Editing a minibinder against a DUF86 domain-containing protein

The target, a DUF86 domain-containing protein from Bacteroidota: MKDKRLKSKARLIHIQQAIKSIQRFTKDLDKASFEKQELVHQAVLMQFIVIGEAINHVDDEILNRYAYPWYKVKSFRNFIAHEYFNLKLSAVWEIISQELEALSQIIDKMINIEFT

The starting binder, 84 residues long: MSDEEIERLIERMMDLLERREGKEEVIEIARRLVAEVLGPEQRELFEALLRFVEEEGGEDPTFKAAIILIAGAVVRALKRRRAQ

The site is helical, with a hydrophobic middle that includes target Met46, Ile49, Ile80 and Ala81. Target Glu38 and Gln42 form one polar end, and target Glu53 and Arg77 the other. The binder covers it with helices 3 and 4 and the loop between them.

Every structure and outcome here is computed, and none is measured. Each design is made from the best so far, the incumbent, and compared with it. Residues are the binder's unless marked as the target's.

The first design puts valine in place of Leu45, phenylalanine in place of Ala66 and isoleucine in place of Ala73. Leu45, on helix 3, rests against target Gln42, Ala43 and Met46, while both helix 4 alanines only graze the site. Once these edits are in, predicted affinity is far lower. No reliable binding mode emerges, perhaps because helix 3 loses packing while helix 4 becomes crowded.

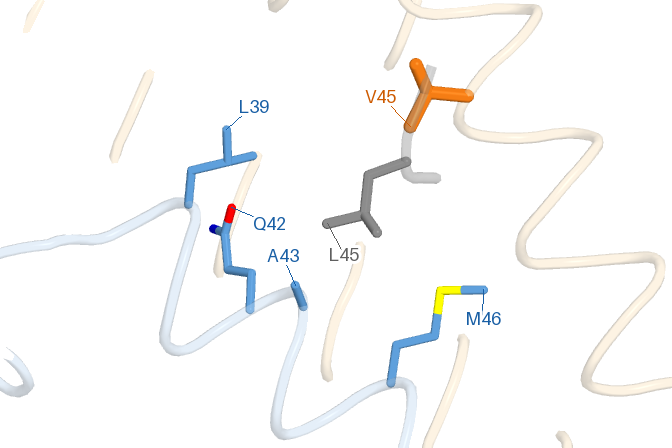
Valine (orange) in place of Leu45 (gray), overlaid on the earlier pose, with target Leu39, Gln42, Ala43 and Met46 (blue). Throughout, dashed lines are the polar contacts of just the one model drawn; only those that persist from model to model count as bonds in the text.

Next come asparagine in place of Gly57, glycine in place of Ala65 and tyrosine in place of Gly72. Gly57 has no lasting contact, Ala65 nestles against target Ile49, Ile80 and Ala81, and Gly72 brushes target Tyr84. For this variant, binding probably deteriorates sharply. The binder cannot be placed confidently; glycine may weaken helix 4, and tyrosine may not fit.

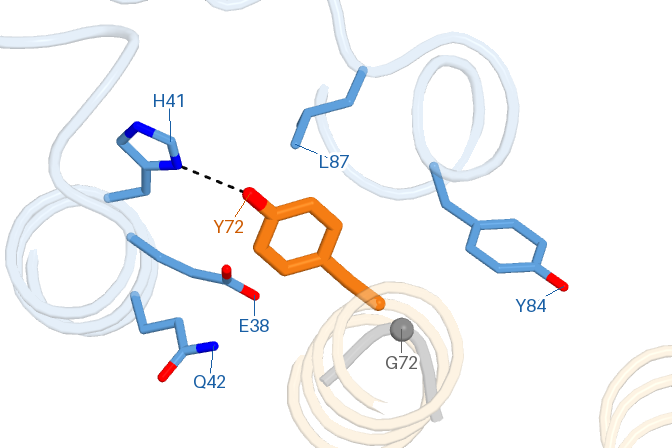
Tyrosine in place of Gly72, with target Glu38, His41, Gln42, Tyr84 and Leu87.

Methionine in place of Leu45 revisits the contact with target Gln42, Ala43 and Met46. Compared with the incumbent, this binder shows a predicted loss of affinity. Met45 keeps the latter two partners but loses target Gln42, while Phe46 gains target Met46. Branched leucine probably fills this spot better than a flexible chain.

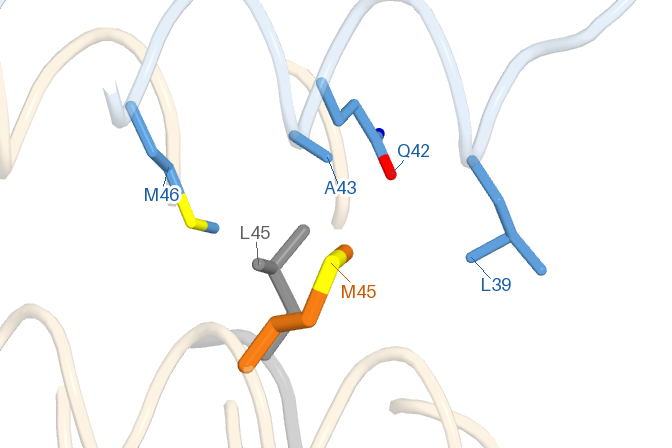
Methionine in place of Leu45, with target Leu39, Gln42, Ala43 and Met46.

Now take leucine in place of Met13, aspartate in place of Lys64 and alanine in place of Gly72. Met13 has no steady partner, Lys64 leans on target Ala81, and Gly72 skims target Tyr84. Flag this design as probably much looser than the incumbent. Ala72 reaches target Phe85, but Asp64 loses its contact, plausibly because it lacks lysine's long hydrocarbon stem.

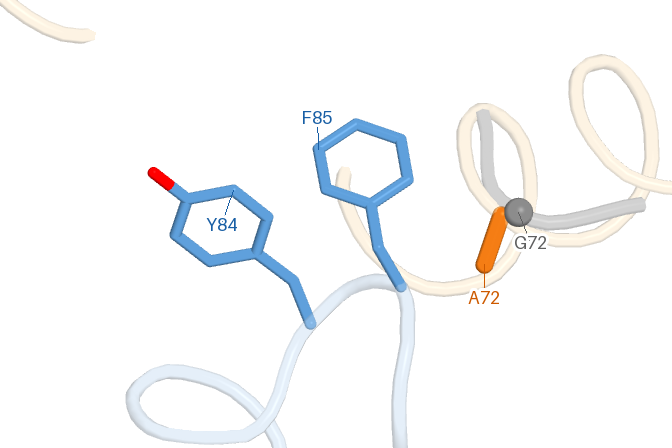
Alanine in place of Gly72, with target Tyr84 and Phe85.

Leucine in place of Phe46 and arginine in place of Lys64 alter residues that touch target Gln42 and Ala81, respectively. Binding-wise, the variant is predicted to be badly impaired. Neither replacement holds a contact, suggesting that preserving hydrophobicity or charge is not enough when shape changes.

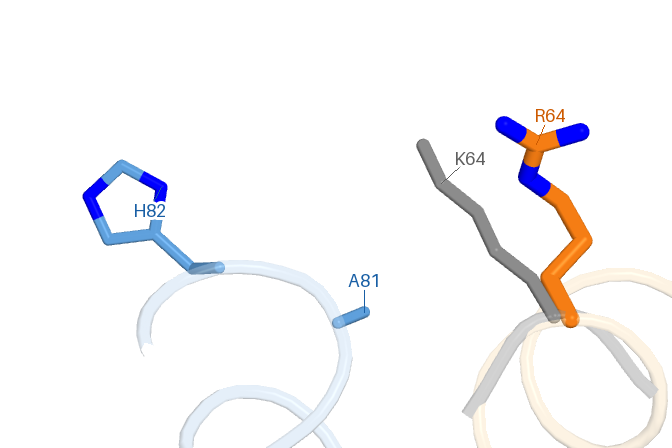
Arginine in place of Lys64, with target Ala81 and His82.

Lysine in place of Val75 changes a helix 4 residue with no regular target contact. Here's the takeaway: predicted binding improves. Lys75 lies against target Phe85, probably because its longer chain can reach the ring while leaving the charge in water. This design becomes the incumbent.

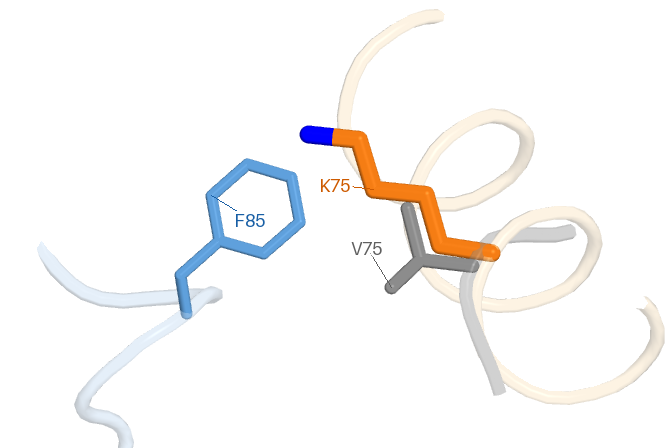
Lysine in place of Val75, with target Phe85.

Onto it go tyrosine in place of Leu49, leucine in place of Pro61 and serine in place of Ala73. Leu49 meets target Met46, Pro61 meets target Arg77, and Ala73 grazes target Gln42. With these in the sequence, expected affinity is much lower. Yet Tyr49 adds target Ile49, Leu61 adds target Asn78, and Ser73 hydrogen-bonds to target Gln42. The contacts do not explain the loss.

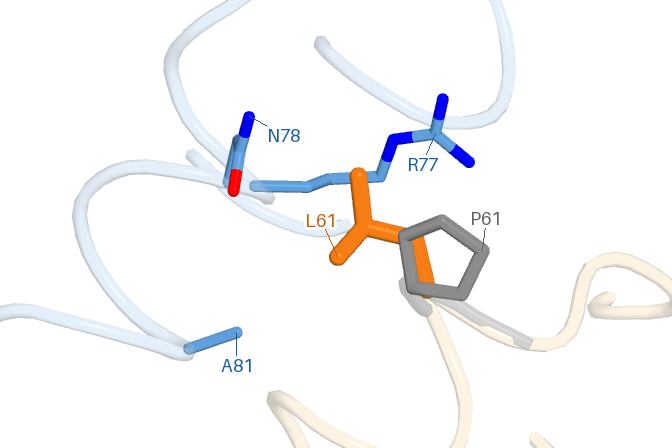
Leucine in place of Pro61, with target Arg77, Asn78 and Ala81.

Consider arginine in place of Phe52, which covers target Val50 and Glu53, and phenylalanine in place of Leu69, which touches target Leu45. For this pair, binding probably deteriorates greatly. No dependable complex forms in the model; charge on a hydrophobic patch or a bulky ring in the middle could be responsible.

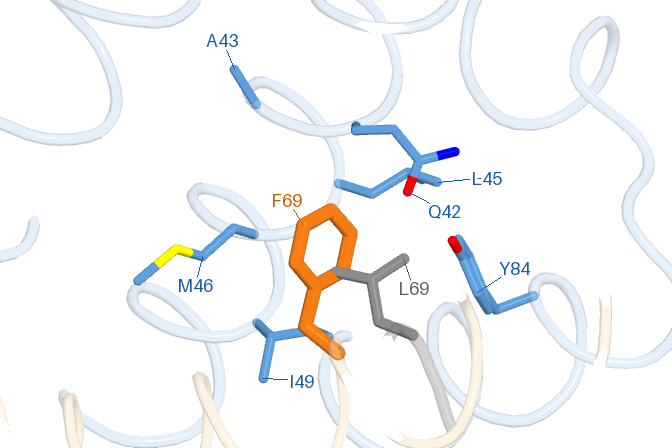
Phenylalanine in place of Leu69, with target Gln42, Ala43, Leu45, Met46, Ile49 and Tyr84.

Another design has lysine in place of Glu59, asparagine in place of Lys75 and glutamate in place of Arg80. From the loop, Glu59 forms a salt bridge with target Arg77 and a hydrogen bond with target His57. Lys75 touches target Phe85, and Arg80 pairs with target Glu38. Against the incumbent, this binder shows a large computed loss of affinity. Lys59 disengages, Asn75 hardly reaches target Phe85, and Glu80 faces a like charge in target Glu38. The broken salt bridges are a likely cause.

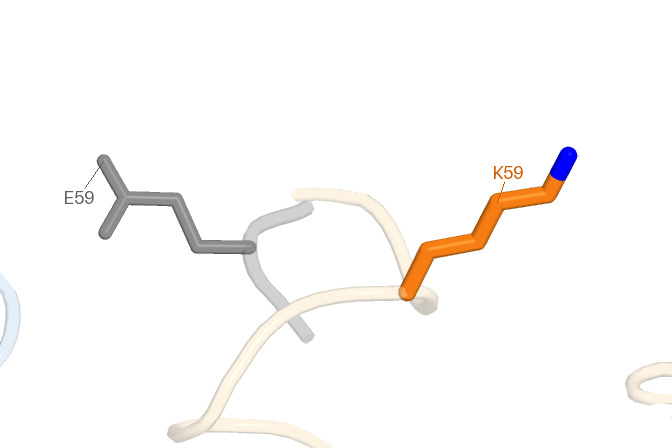
Lysine in place of Glu59, with the old binder overlaid on the new pose and no target residue near enough to draw.

Phenylalanine in place of Lys75 changes only that neighbor of target Phe85. Flag it as probably looser than the incumbent. Phe75 still touches the ring, so contact alone does not explain the difference; lysine may better suit a partly exposed edge.

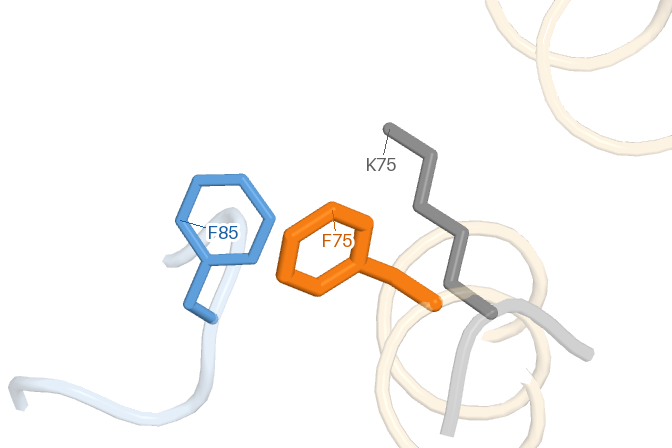
Phenylalanine in place of Lys75, with target Phe85.

Next are phenylalanine in place of Glu59, isoleucine in place of Ala65 and glutamine in place of Arg76. Glu59 pairs with target Arg77, Ala65 sits against target Ile49 and Ile80, and Arg76 pairs with target Glu38. Binding-wise, the modelled variant is severely impaired. Its position is uncertain, plausibly because it sacrifices salt bridges and crowds a snug spot.

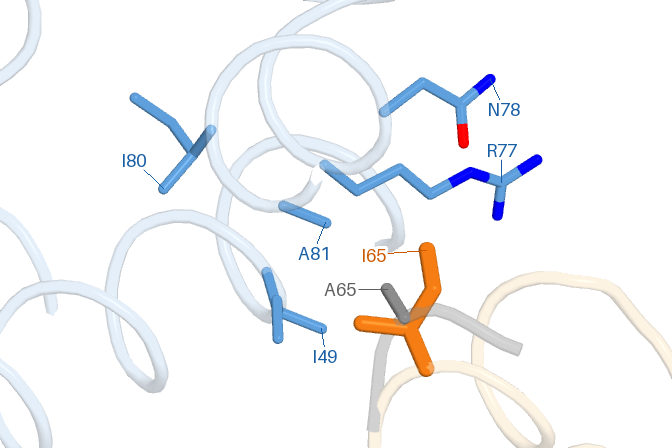
Isoleucine in place of Ala65, with target Ile49, Arg77, Asn78, Ile80 and Ala81.

Tyrosine in place of Phe46, valine in place of Leu49 and methionine in place of Glu56 come together. The old residues touch target Gln42, Met46 and Arg11, respectively, the last through a salt bridge. The takeaway: predicted binding deteriorates steeply. No convincing pose remains, possibly reflecting valine's shorter reach or the lost charge pair.

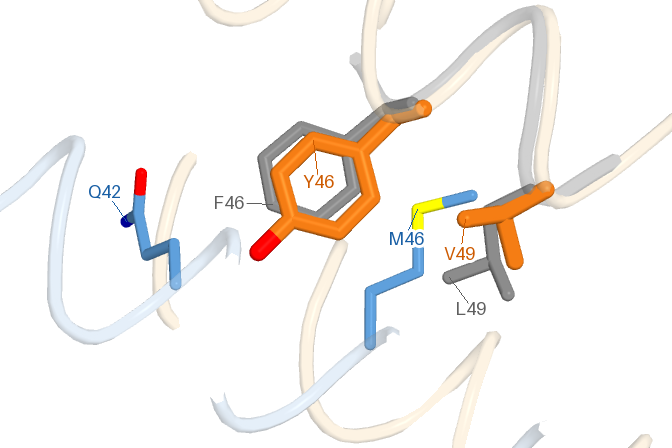
Valine in place of Leu49 and tyrosine in place of Phe46, overlaid on the earlier pose, with target Gln42 and Met46.

Now take lysine in place of Leu45, aspartate in place of Glu59 and alanine in place of Thr62. Leu45 covers target Gln42, Ala43 and Met46, Glu59 pairs with target Arg77, and Thr62 hydrogen-bonds to target Glu53 and Arg77. Once these edits are in, computed affinity is far lower. The binder has no trustworthy placement, perhaps because a charge would be buried while polar links are disrupted.

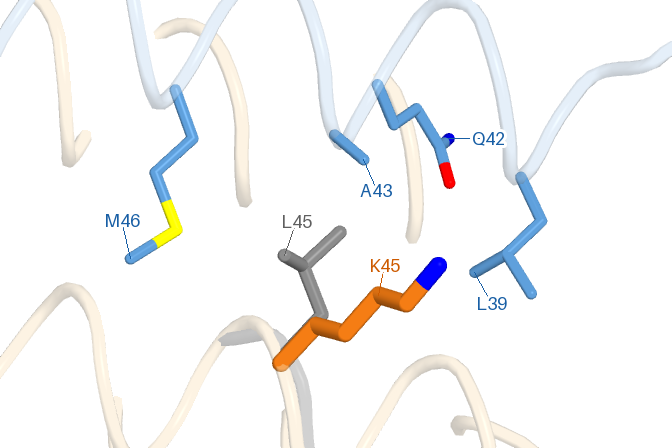
Lysine in place of Leu45, overlaid on the earlier pose, with target Leu39, Gln42, Ala43 and Met46.

The following design has tyrosine in place of Phe52, alanine in place of Gly72 and valine in place of Lys75. Phe52 covers target Val50 and Glu53, Gly72 brushes target Tyr84, and Lys75 meets target Phe85. For this variant, binding probably deteriorates. Tyr52 keeps the same partners and Ala72 touches target Tyr84 and Phe85, but Val75 loses contact. Undoing the earlier lysine gain may account for the decline.

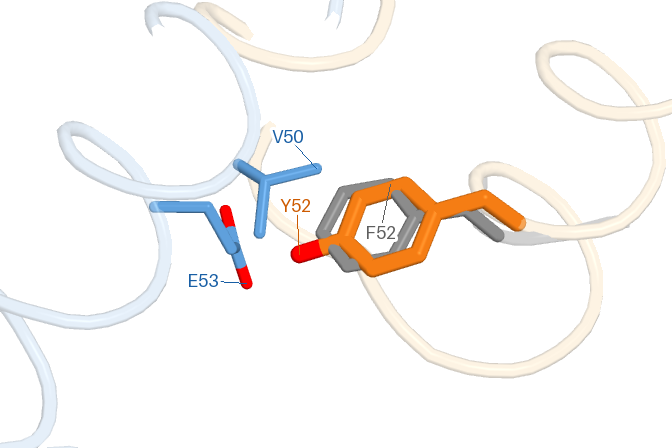
Tyrosine in place of Phe52, with target Val50 and Glu53.

Lysine in place of Ala48 accompanies glutamate in place of Pro61. Ala48 skims target Met46, and Pro61, at the start of helix 4, rests on target Arg77. Compared with the incumbent, this binder shows a predicted gain in affinity. Lys48 remains marginal, while Glu61 keeps target Arg77 and hydrogen-bonds to target His82. Glu59 also gains target Asn56, and Ile68 gains target Phe85. An acid plausibly suits this arginine and histidine corner, though neither edit is tested alone. Both carry forward.

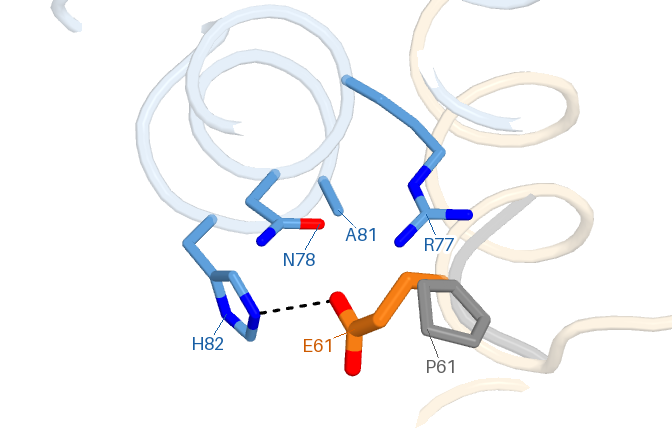
Glutamate in place of Pro61, with target Arg77, Asn78, Ala81 and His82.

Next come tryptophan in place of Ala65, which adjoins target Ile49, Ile80 and Ala81, and asparagine in place of Ala73, which grazes target Gln42. Flag this design as probably far looser than the incumbent. No clear binding mode survives, most likely because tryptophan overfills an alanine-sized space.

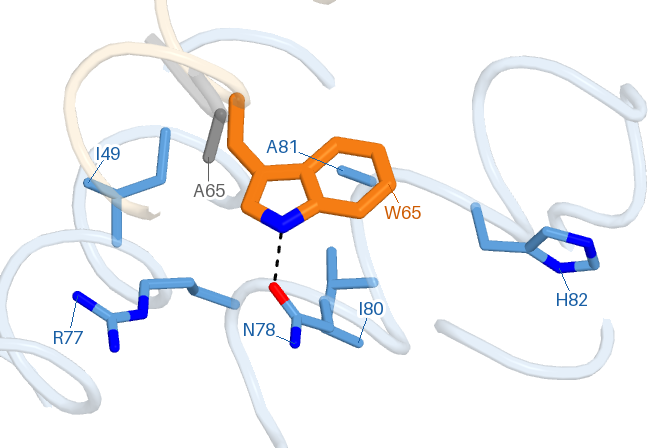
Tryptophan in place of Ala65, with target Ile49, Arg77, Asn78, Ile80, Ala81 and His82.

Histidine in place of Glu59 and alanine in place of Glu61 change the acids that together engage target Asn56, His57, Arg77 and His82. Binding-wise, the variant is expected to be impaired. His59 touches target Arg77 without a salt bridge, and Ala61 scarcely reaches it, supporting a preference for negative charge here.

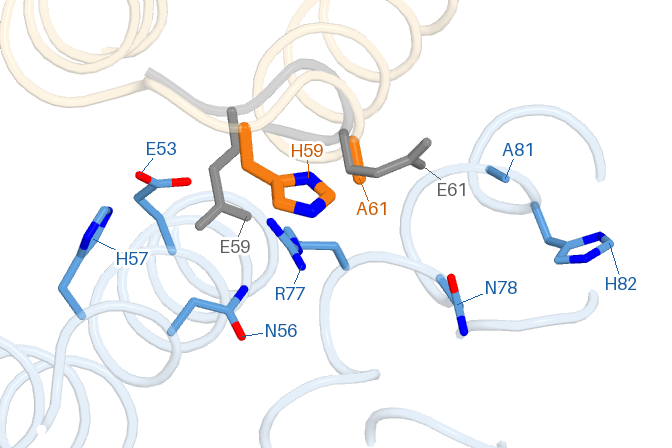
Histidine in place of Glu59 and alanine in place of Glu61, with target Glu53, Asn56, His57, Arg77, Asn78, Ala81 and His82.

Consider leucine in place of Phe52, arginine in place of Glu59 and tryptophan in place of Ile68. Phe52 covers target Val50 and Glu53, Glu59 pairs with target Arg77, and Ile68 contacts target Ala81, Tyr84 and Phe85. The takeaway: modelled binding deteriorates greatly. Leu52 loses contact, Arg59 sits near target Arg77, Trp68 shifts toward target Asn78 and His82, and Glu61 loses its hydrogen bond. Repulsion and altered packing probably both contribute.

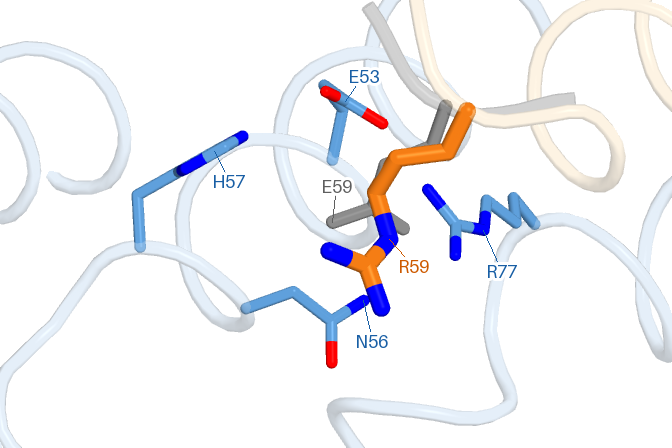
Arginine in place of Glu59, with target Glu53, Asn56, His57 and Arg77.

Another design puts methionine in place of Gln42, valine in place of Gly58 and serine in place of Ala73. The binder's Gln42 hydrogen-bonds to target Glu38 and Gln42, the Gly58 backbone bonds to target Glu53, and Ala73 brushes target Gln42. Once these edits are in, predicted affinity is higher. Met42 lies across target Glu38, Leu39 and Gln42, Val58 rests on target Glu53, and Ser73 hydrogen-bonds to target Gln42. Leu69 also gains target Gln42 and Ile49. Broader packing may outweigh the surrendered hydrogen bonds, though no single edit can be credited. All three are kept.

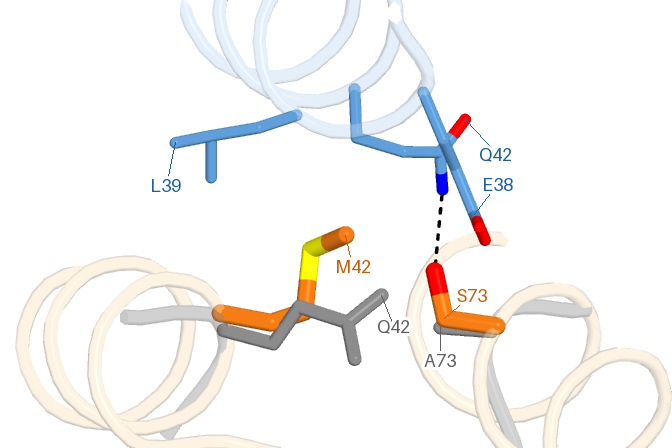
Methionine in place of Gln42 and serine in place of Ala73, with target Glu38, Leu39 and Gln42.

The best design carries Met42, Lys48, Val58, Glu61, Ser73 and Lys75, and is predicted to bind far better than the start: MSDEEIERLIERMMDLLERREGKEEVIEIARRLVAEVLGPEMRELFEKLLRFVEEEGVEDETFKAAIILIAGSVKRALKRRRAQ

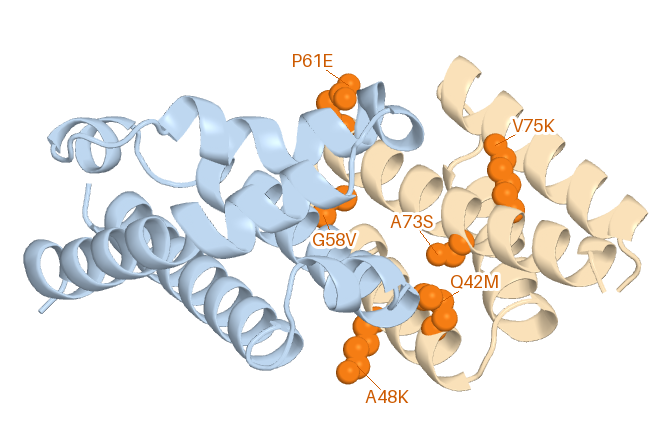
The final complex, with the target pale blue, the binder pale orange and side chains that differ from the start as orange spheres.

The predictions favor a closely fitted hydrophobic middle: Leu45, Phe46, Leu49 and Phe52 on helix 3, and Ile68, Leu69 and a small Ala65 on helix 4, with Lys64 against target Ala81. At the ends they favor complementary polar groups, with Glu59, Glu61 and Thr62 around target Arg77, and Arg76 and Arg80 facing target Glu38.

Predicted gains come around that core. Lysine beats valine and phenylalanine at position 75, although its contact with target Phe85 does not persist in the final model. Lys48 and Glu61 are supported as a pair, and Met42, Val58 and Ser73 as a group. Though mostly drawn from combined edits, the predictions argue against resizing Ala65, shortening or charging the hydrophobic core residues, and removing or reversing the charges at either end.